Client: The target is a DUF4351 domain-containing protein from Actinomycetes, possibly just one domain of it, and the binder is an antibody Fv.

Target sequence: MSVDLSFFRSETSQRLRAEGRAEGRAEDVLLILDTRGIEVPDAARERIASCTDLDELRTWLTRAVTATTADDLFTEPEA

Starting design: VH: QVQLQQPGTDLVKPGASVKLSCKASGYRFTIFFMHWVKQRPGQGLEWIGNILPLSGRVNQNEKFKNKATLTVDKSSSTAYMHLSSLTSEDSAVYYCAIRLVSGGYWGQGTTLTVSS VL: DIVMTQSQKFMSTSVGDRVSVTCKASQNIGNDLAWYQQKPGQSPKALIYSATNRYSGVPDRFTGSGSGTDFTLTISDVQSEDLTEYFCEQHYSTPYTFGGGTKLEIK

Co-folded model of the target and the binder:
Amino acid sequence: MSVDLSFFRSETSQRLRAEGRAEGRAEDVLLILDTRGIEVPDAARERIASCTDLDELRTWLTRAVTATTADDLFTEPEA
Amino acid sequence: QVQLQQPGTDLVKPGASVKLSCKASGYRFTIFFMHWVKQRPGQGLEWIGNILPLSGRVNQNEKFKNKATLTVDKSSSTAYMHLSSLTSEDSAVYYCAIRLVSGGYWGQGTTLTVSS
Amino acid sequence: DIVMTQSQKFMSTSVGDRVSVTCKASQNIGNDLAWYQQKPGQSPKALIYSATNRYSGVPDRFTGSGSGTDFTLTISDVQSEDLTEYFCEQHYSTPYTFGGGTKLEIK
Repeated sequence: MSVDLSFFRSETSQRLRAEGRAEGRAEDVLLILDTRGIEVPDAARERIASCTDLDELRTWLTRAVTATTADDLFTEPEA
Repeated sequence: QVQLQQPGTDLVKPGASVKLSCKASGYRFTIFFMHWVKQRPGQGLEWIGNILPLSGRVNQNEKFKNKATLTVDKSSSTAYMHLSSLTSEDSAVYYCAIRLVSGGYWGQGTTLTVSS
Repeated sequence: DIVMTQSQKFMSTSVGDRVSVTCKASQNIGNDLAWYQQKPGQSPKALIYSATNRYSGVPDRFTGSGSGTDFTLTISDVQSEDLTEYFCEQHYSTPYTFGGGTKLEIK
């Protein structure tokens, strides 16, 4: 008898109910930049805060570790 | 409906300390810097400093480093400024303020009177 | 630290006129300049951000211009409620600083 996967998705809907996980990941991006002393303009701050795309936020999180400016998050690394 | 609520007045004695409050609502409190500004009668505006509630990190005008201490309580969305060793020169209106893309928002200010 | 200079403390004007309030930064601040209006007994009201952009709800008669070191707030068709005080503010680098203010008075 298979376990009802909708029940586990309801229990793991903490990931989906954490549509606020995007909000949390955005805060993590901002926290990294702030800790590293990277100045974040108001428009960039609001752009990061309002993003709901988890893949894009993951990309920005990775870039935040090495960014020297806030714009570095939004631009492809140079080849 | 961004709002920054400050008490209207506070009366204190010289040499005492005071903790001024600024309760925020209508925006994501944690991710925007809260600024504090001093205005004495007939004088311009002086930036005291700011605090990012997310990290607690403070940028402060050197002029106020031994006068003002900035803190936040994230659970109540309230910013605080502690002023120490009060003198008559600390009598002023103190504003909290934020800058969003939608607008620059200021509290109504707390008028602090330091009087013997 | 960056000094913001509003060279005229008082300016006389009449309702219906065009007036320009100037602000000069002691170094290049790009566009990191805001303009504020303050009426007696009230908190500052934000008018202009990024040197040239009006906040929502700010009348079209208020126009910001300039970049770098020289900035201007222009009020066309001055209204009686505009006869109050204006401050510029830089937020290019800490400590953030304000101009000394320019008060518009009836001629």

How does the binder sit?

Consultant: All structures and binding verdicts here come from computation, not experiment. Numbering runs sequentially along each chain, with H: marking the heavy chain and L: the light; unprefixed residues are the target's.

The binder lies against a helical, largely acidic surface. In CDR-H1, H:Arg28 and H:Thr30 engage Glu27, H:Ile31 rests on Glu27, Leu30 and Ala49, and H:Phe32 and H:Phe33 lie against Arg45. CDR-H2 covers Leu30, Leu31 and Asp34, while CDR-H3 reaches Asp42 and Glu46.

Client: Is L:threonine 94 to serine a neutral change for binding?

Consultant: Yes, it is predicted to be neutral. Neither side chain at this CDR-L3 position makes lasting contact with the target, so the missing methyl group probably goes unnoticed.

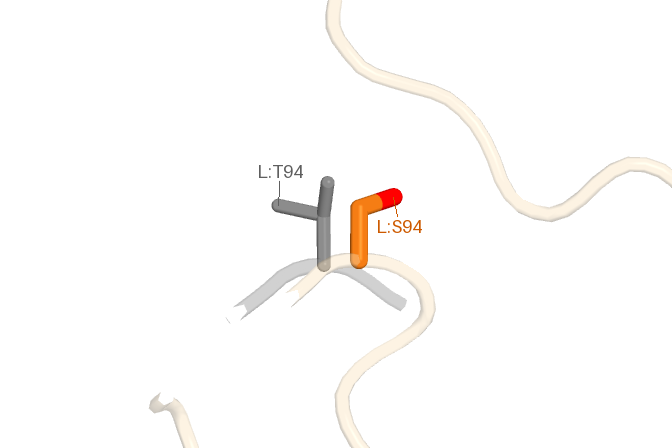
L:Threonine 94 to serine, with no target residue near enough to draw; close-ups show the old side chain in gray, the new in orange and target residues in blue. Throughout, dashed lines are the polar contacts of just the one model drawn; only those that persist from model to model count as bonds in the text.

Client: Could H:arginine 99 to leucine weaken the interaction?

Consultant: Yes, it is predicted to weaken it greatly. H:Arg99 in CDR-H3 lies against Asp42, and with leucine no reliable binding arrangement emerges. A positive charge probably suits that carboxylate far better than a hydrocarbon does.

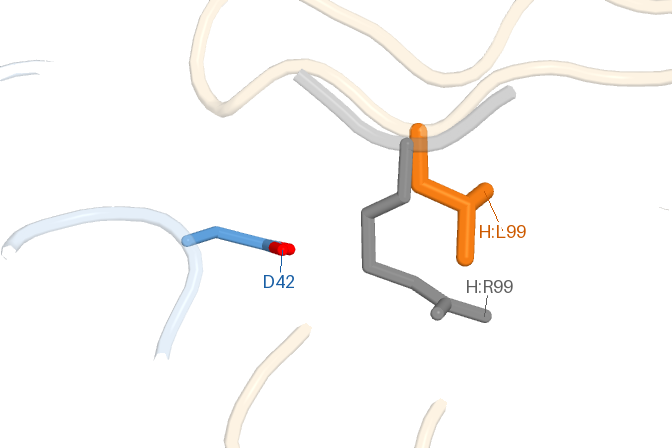
H:Arginine 99 to leucine near Asp42, with the variant laid onto the earlier design's pose.

Client: Does H:leucine 54 to phenylalanine leave affinity intact?

Consultant: No, predicted affinity drops sharply. H:Leu54 in CDR-H2 nestles against Glu27, Leu30 and Leu31, whereas the variant cannot be placed with confidence. The ring is also hydrophobic, but may be too bulky for this spot.

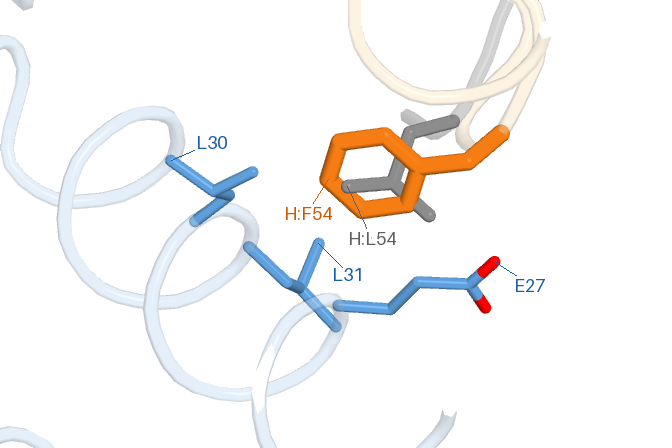
H:Leucine 54 to phenylalanine beside Glu27, Leu30 and Leu31.

Client: Does the H:isoleucine 31 to threonine variant enhance binding?

Consultant: No, predicted binding is essentially unaltered. Threonine keeps the contact with Leu30 and the backbone hydrogen bond to Arg45, but lets go of Glu27 and Ala49. Isoleucine's full reach seems unnecessary.

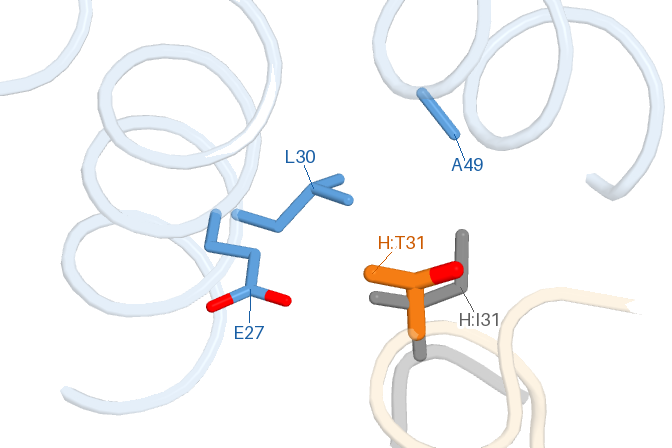
H:Isoleucine 31 to threonine with Glu27, Leu30 and Ala49.

Client: Is H:leucine 100 to asparagine predicted to improve on the best design so far?

Consultant: No, they are roughly equal. This CDR-H3 leucine only grazes Glu46, and asparagine only brushes Asp42 and Glu46, so little seems to be gained or lost.

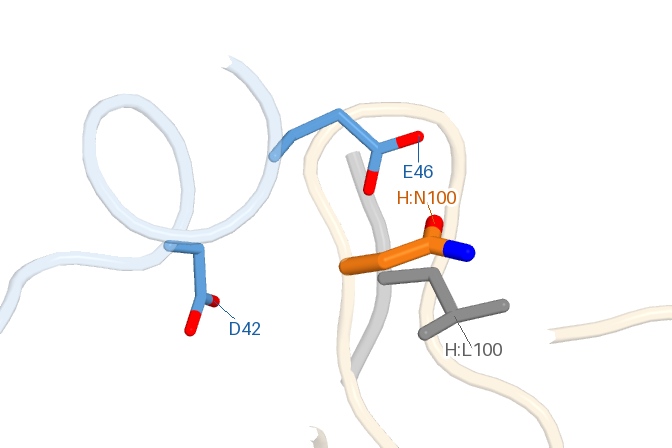
H:Leucine 100 to asparagine near Asp42 and Glu46.

Client: Does the H:isoleucine 31 to valine variant hold the target more tightly?

Consultant: Yes, by prediction, and it becomes the best design so far. Valine gives up Ala49 but keeps Glu27, Leu30 and the backbone bond to Arg45. Threonine has a similar size yet loses Glu27, so a small, wholly nonpolar side chain may fit best. The contacts alone do not explain the advantage over isoleucine.

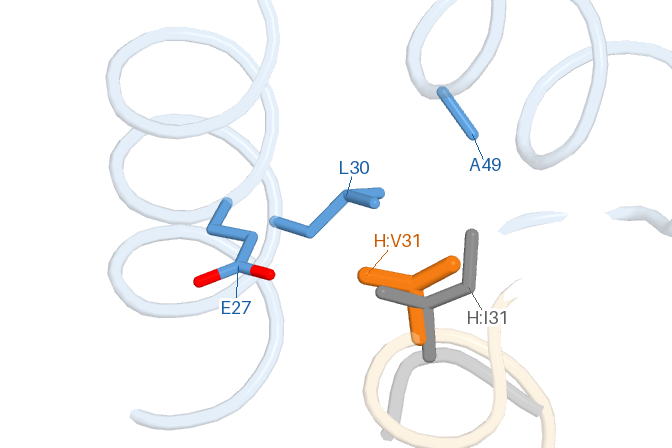
H:Isoleucine 31 to valine with Glu27, Leu30 and Ala49.

Client: With H:Val31 carried forward, is H:leucine 52 to phenylalanine neutral?

Consultant: Yes, it is expected to be about neutral, and leucine stays. Either CDR-H2 residue leans on Asp34. With the ring present, H:Leu54 loses Leu30 and H:Ser55 loses its hydrogen bond to Asp34; the larger surface may compensate.

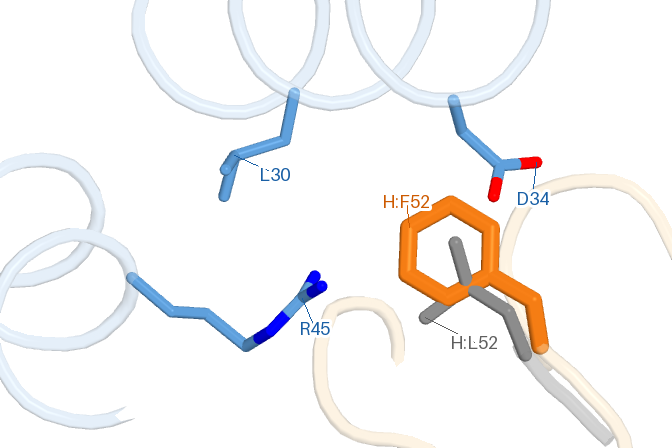
H:Leucine 52 to phenylalanine among Leu30, Asp34 and Arg45.

Client: Could H:serine 55 to alanine weaken the interaction?

Consultant: Yes, the prediction is weaker binding. Serine's hydroxyl hydrogen-bonds to Asp34, while alanine merely skims Leu31 and Asp34. Losing that bond is a plausible cause, though the previous variant loses it without an overall cost, so context seems to matter.

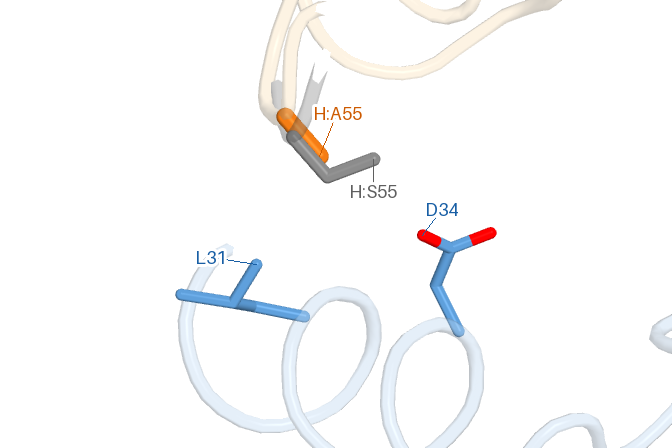
H:Serine 55 to alanine beside Leu31 and Asp34.

Client: Does H:phenylalanine 33 to glutamate leave affinity intact?

Consultant: No, computed affinity drops. The ring lies against Arg45, whereas glutamate finds no stable partner. A salt bridge might look possible, but none appears, and nearby Asp34 may repel the added charge.

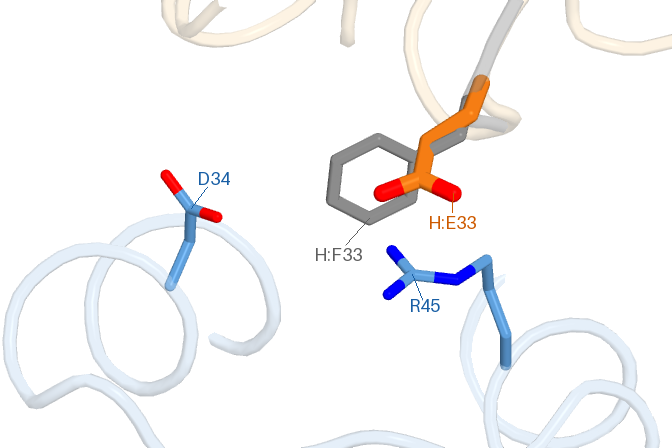
H:Phenylalanine 33 to glutamate near Asp34 and Arg45.

Client: Does the H:phenylalanine 32 to aspartate variant enhance binding?

Consultant: No, it greatly reduces predicted binding. Phenylalanine spans Arg45 and Glu46, and with aspartate the complex has no dependable pose. Removing a broad surface while putting negative charge near Glu46 is the likely trouble.

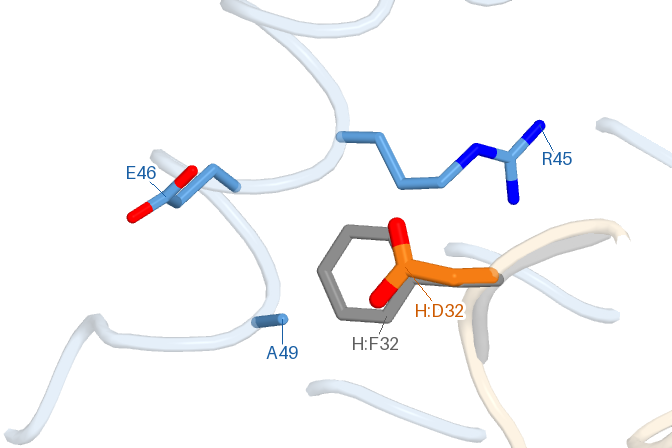
H:Phenylalanine 32 to aspartate by Arg45, Glu46 and Ala49.

Client: Is H:phenylalanine 32 to tyrosine predicted to improve on the best design so far?

Consultant: Yes, it is an improvement and is carried forward. The ring stays against Arg45, and tyrosine hydrogen-bonds to Glu46. That pairing apparently outweighs two losses at H:Val101: its contact with Ala43 and its backbone bond to Glu46.

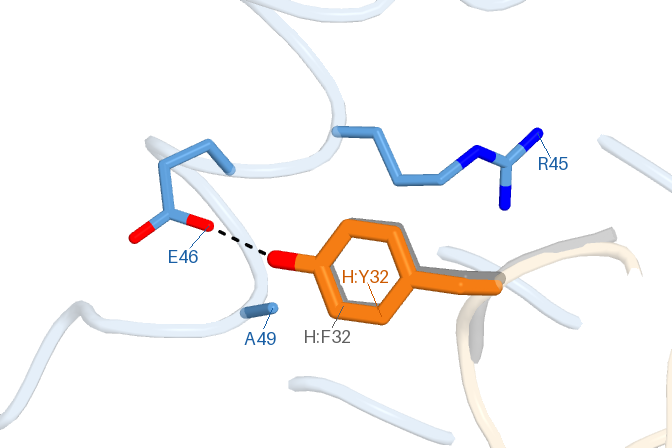
H:Phenylalanine 32 to tyrosine by Arg45, Glu46 and Ala49.

Client: Does the H:phenylalanine 33 to tyrosine variant hold on more tightly?

Consultant: Seemingly not; its modelled grip loosens. Tyrosine gains a hydrogen bond to Asp34 but no longer rests on Arg45. Glutamate here also loses Arg45, which suggests that this contact is worth more than the new bond.

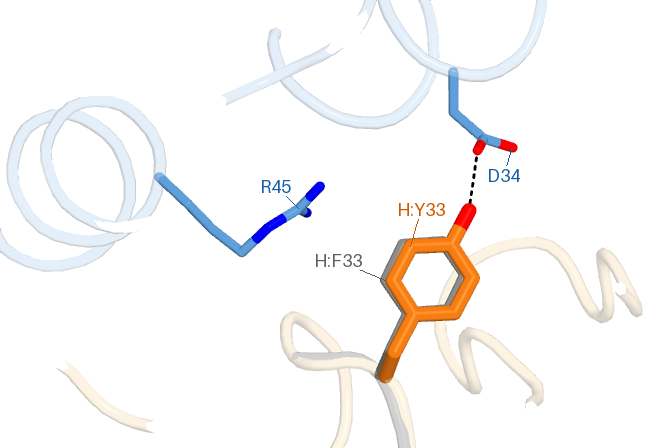
H:Phenylalanine 33 to tyrosine near Asp34 and Arg45.

Client: Taken together, are H:tyrosine 32 to tryptophan, H:serine 55 to leucine and H:arginine 99 to histidine neutral?

Consultant: No, they are predicted to be highly detrimental. H:Trp32 touches Asp42, Arg45 and Glu46 but lacks the hydrogen bond to Glu46. H:Leu55 sits against Leu31 and Asp34 without serine's bond. H:His99 scarcely reaches Asp42, where arginine forms a salt bridge in the best design so far. H:Phe33 also comes off Arg45. Trading polar bonds for bulk probably hurts, but no single change can be blamed.

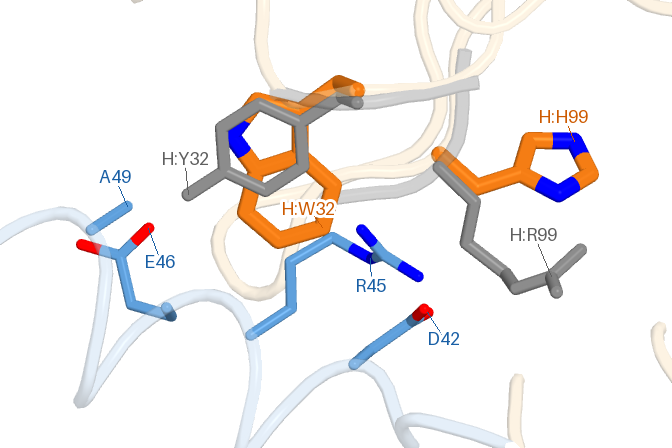
H:Tyrosine 32 to tryptophan and H:arginine 99 to histidine with Asp42, Arg45, Glu46 and Ala49.

Client: Could combining H:arginine 28 to leucine, H:leucine 54 to valine and H:leucine 100 to arginine weaken the interaction?

Consultant: Unlikely; the prediction is stronger binding, so all three are kept. H:Leu28 still touches Glu23, but gives up arginine's salt bridge to Glu27 and its hydrogen bonds to the backbone of Glu23 and Ala49. H:Val54 keeps Glu27 and Leu31 while releasing Leu30. H:Arg100 forms a salt bridge with Glu46, where leucine has no consistent contact. Meanwhile H:Thr30 settles against Glu27 and H:Tyr32 against Ala49. The new charge pair may help, but the credit belongs to the set.

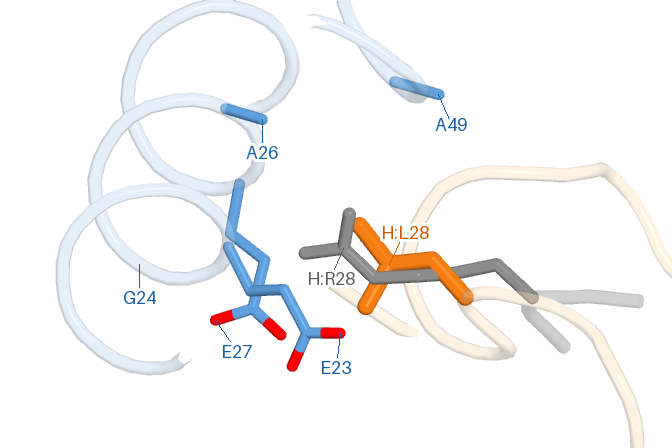
H:Arginine 28 to leucine with Glu23, Gly24, Ala26, Glu27 and Ala49.

Client: Does H:arginine 57 to glutamate leave affinity intact?

Consultant: No, predicted affinity falls steeply. H:Arg57 in CDR-H2 lies against Asp34 and forms a salt bridge with it; the glutamate variant yields no trustworthy pose. Reversing the charge presumably turns attraction into repulsion.

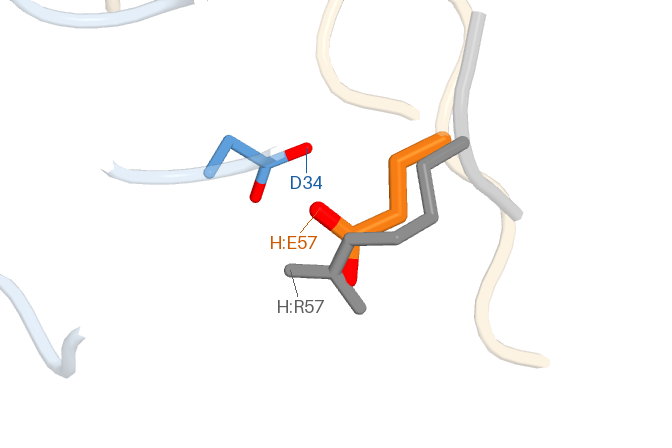
H:Arginine 57 to glutamate near Asp34, with the variant laid onto the earlier design's pose.

Client: Which design is best overall?

Consultant: The one carrying H:Leu28, H:Val31, H:Tyr32, H:Val54 and H:Arg100. It is predicted to bind far better than the start, with a confidently modelled interface.

Final design: VH: QVQLQQPGTDLVKPGASVKLSCKASGYLFTVYFMHWVKQRPGQGLEWIGNILPVSGRVNQNEKFKNKATLTVDKSSSTAYMHLSSLTSEDSAVYYCAIRRVSGGYWGQGTTLTVSS VL: DIVMTQSQKFMSTSVGDRVSVTCKASQNIGNDLAWYQQKPGQSPKALIYSATNRYSGVPDRFTGSGSGTDFTLTISDVQSEDLTEYFCEQHYSTPYTFGGGTKLEIK

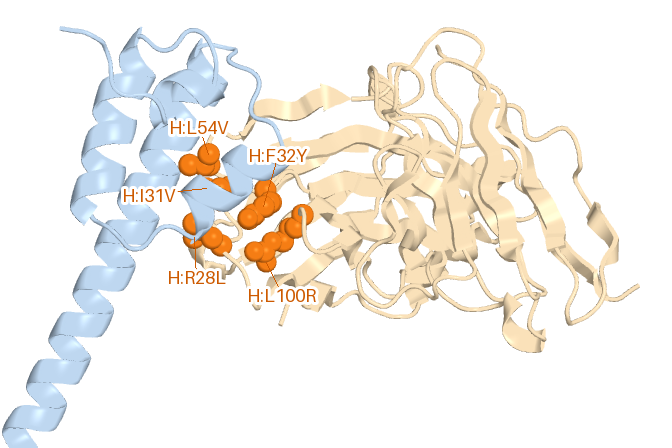
The whole final complex, with the target pale blue, the binder pale orange and side chains that differ from the start as orange spheres.

Client: What does this target want from a binder?

Consultant: The predictions favor heavy-chain loops that meet its acidic residues with positive charges and hydroxyls: H:Arg57 and H:Ser55 at Asp34, H:Thr30 at Glu27, and H:Tyr32 at Glu46. H:Arg100 also pairs with Glu46, though its benefit is not isolated. H:Arg99 is worth keeping, even though its Asp42 contact is not a steady feature of the final model.

Against Arg45, they favor the rings of H:Tyr32 and H:Phe33. Around Glu27, Leu30 and Leu31, they favor compact nonpolar side chains: H:Val31, and leucine or valine at H:54.

They disfavor acidic residues at H:32, H:33 and H:57, phenylalanine at H:54, tyrosine at H:33, alanine at H:55 and leucine at H:99.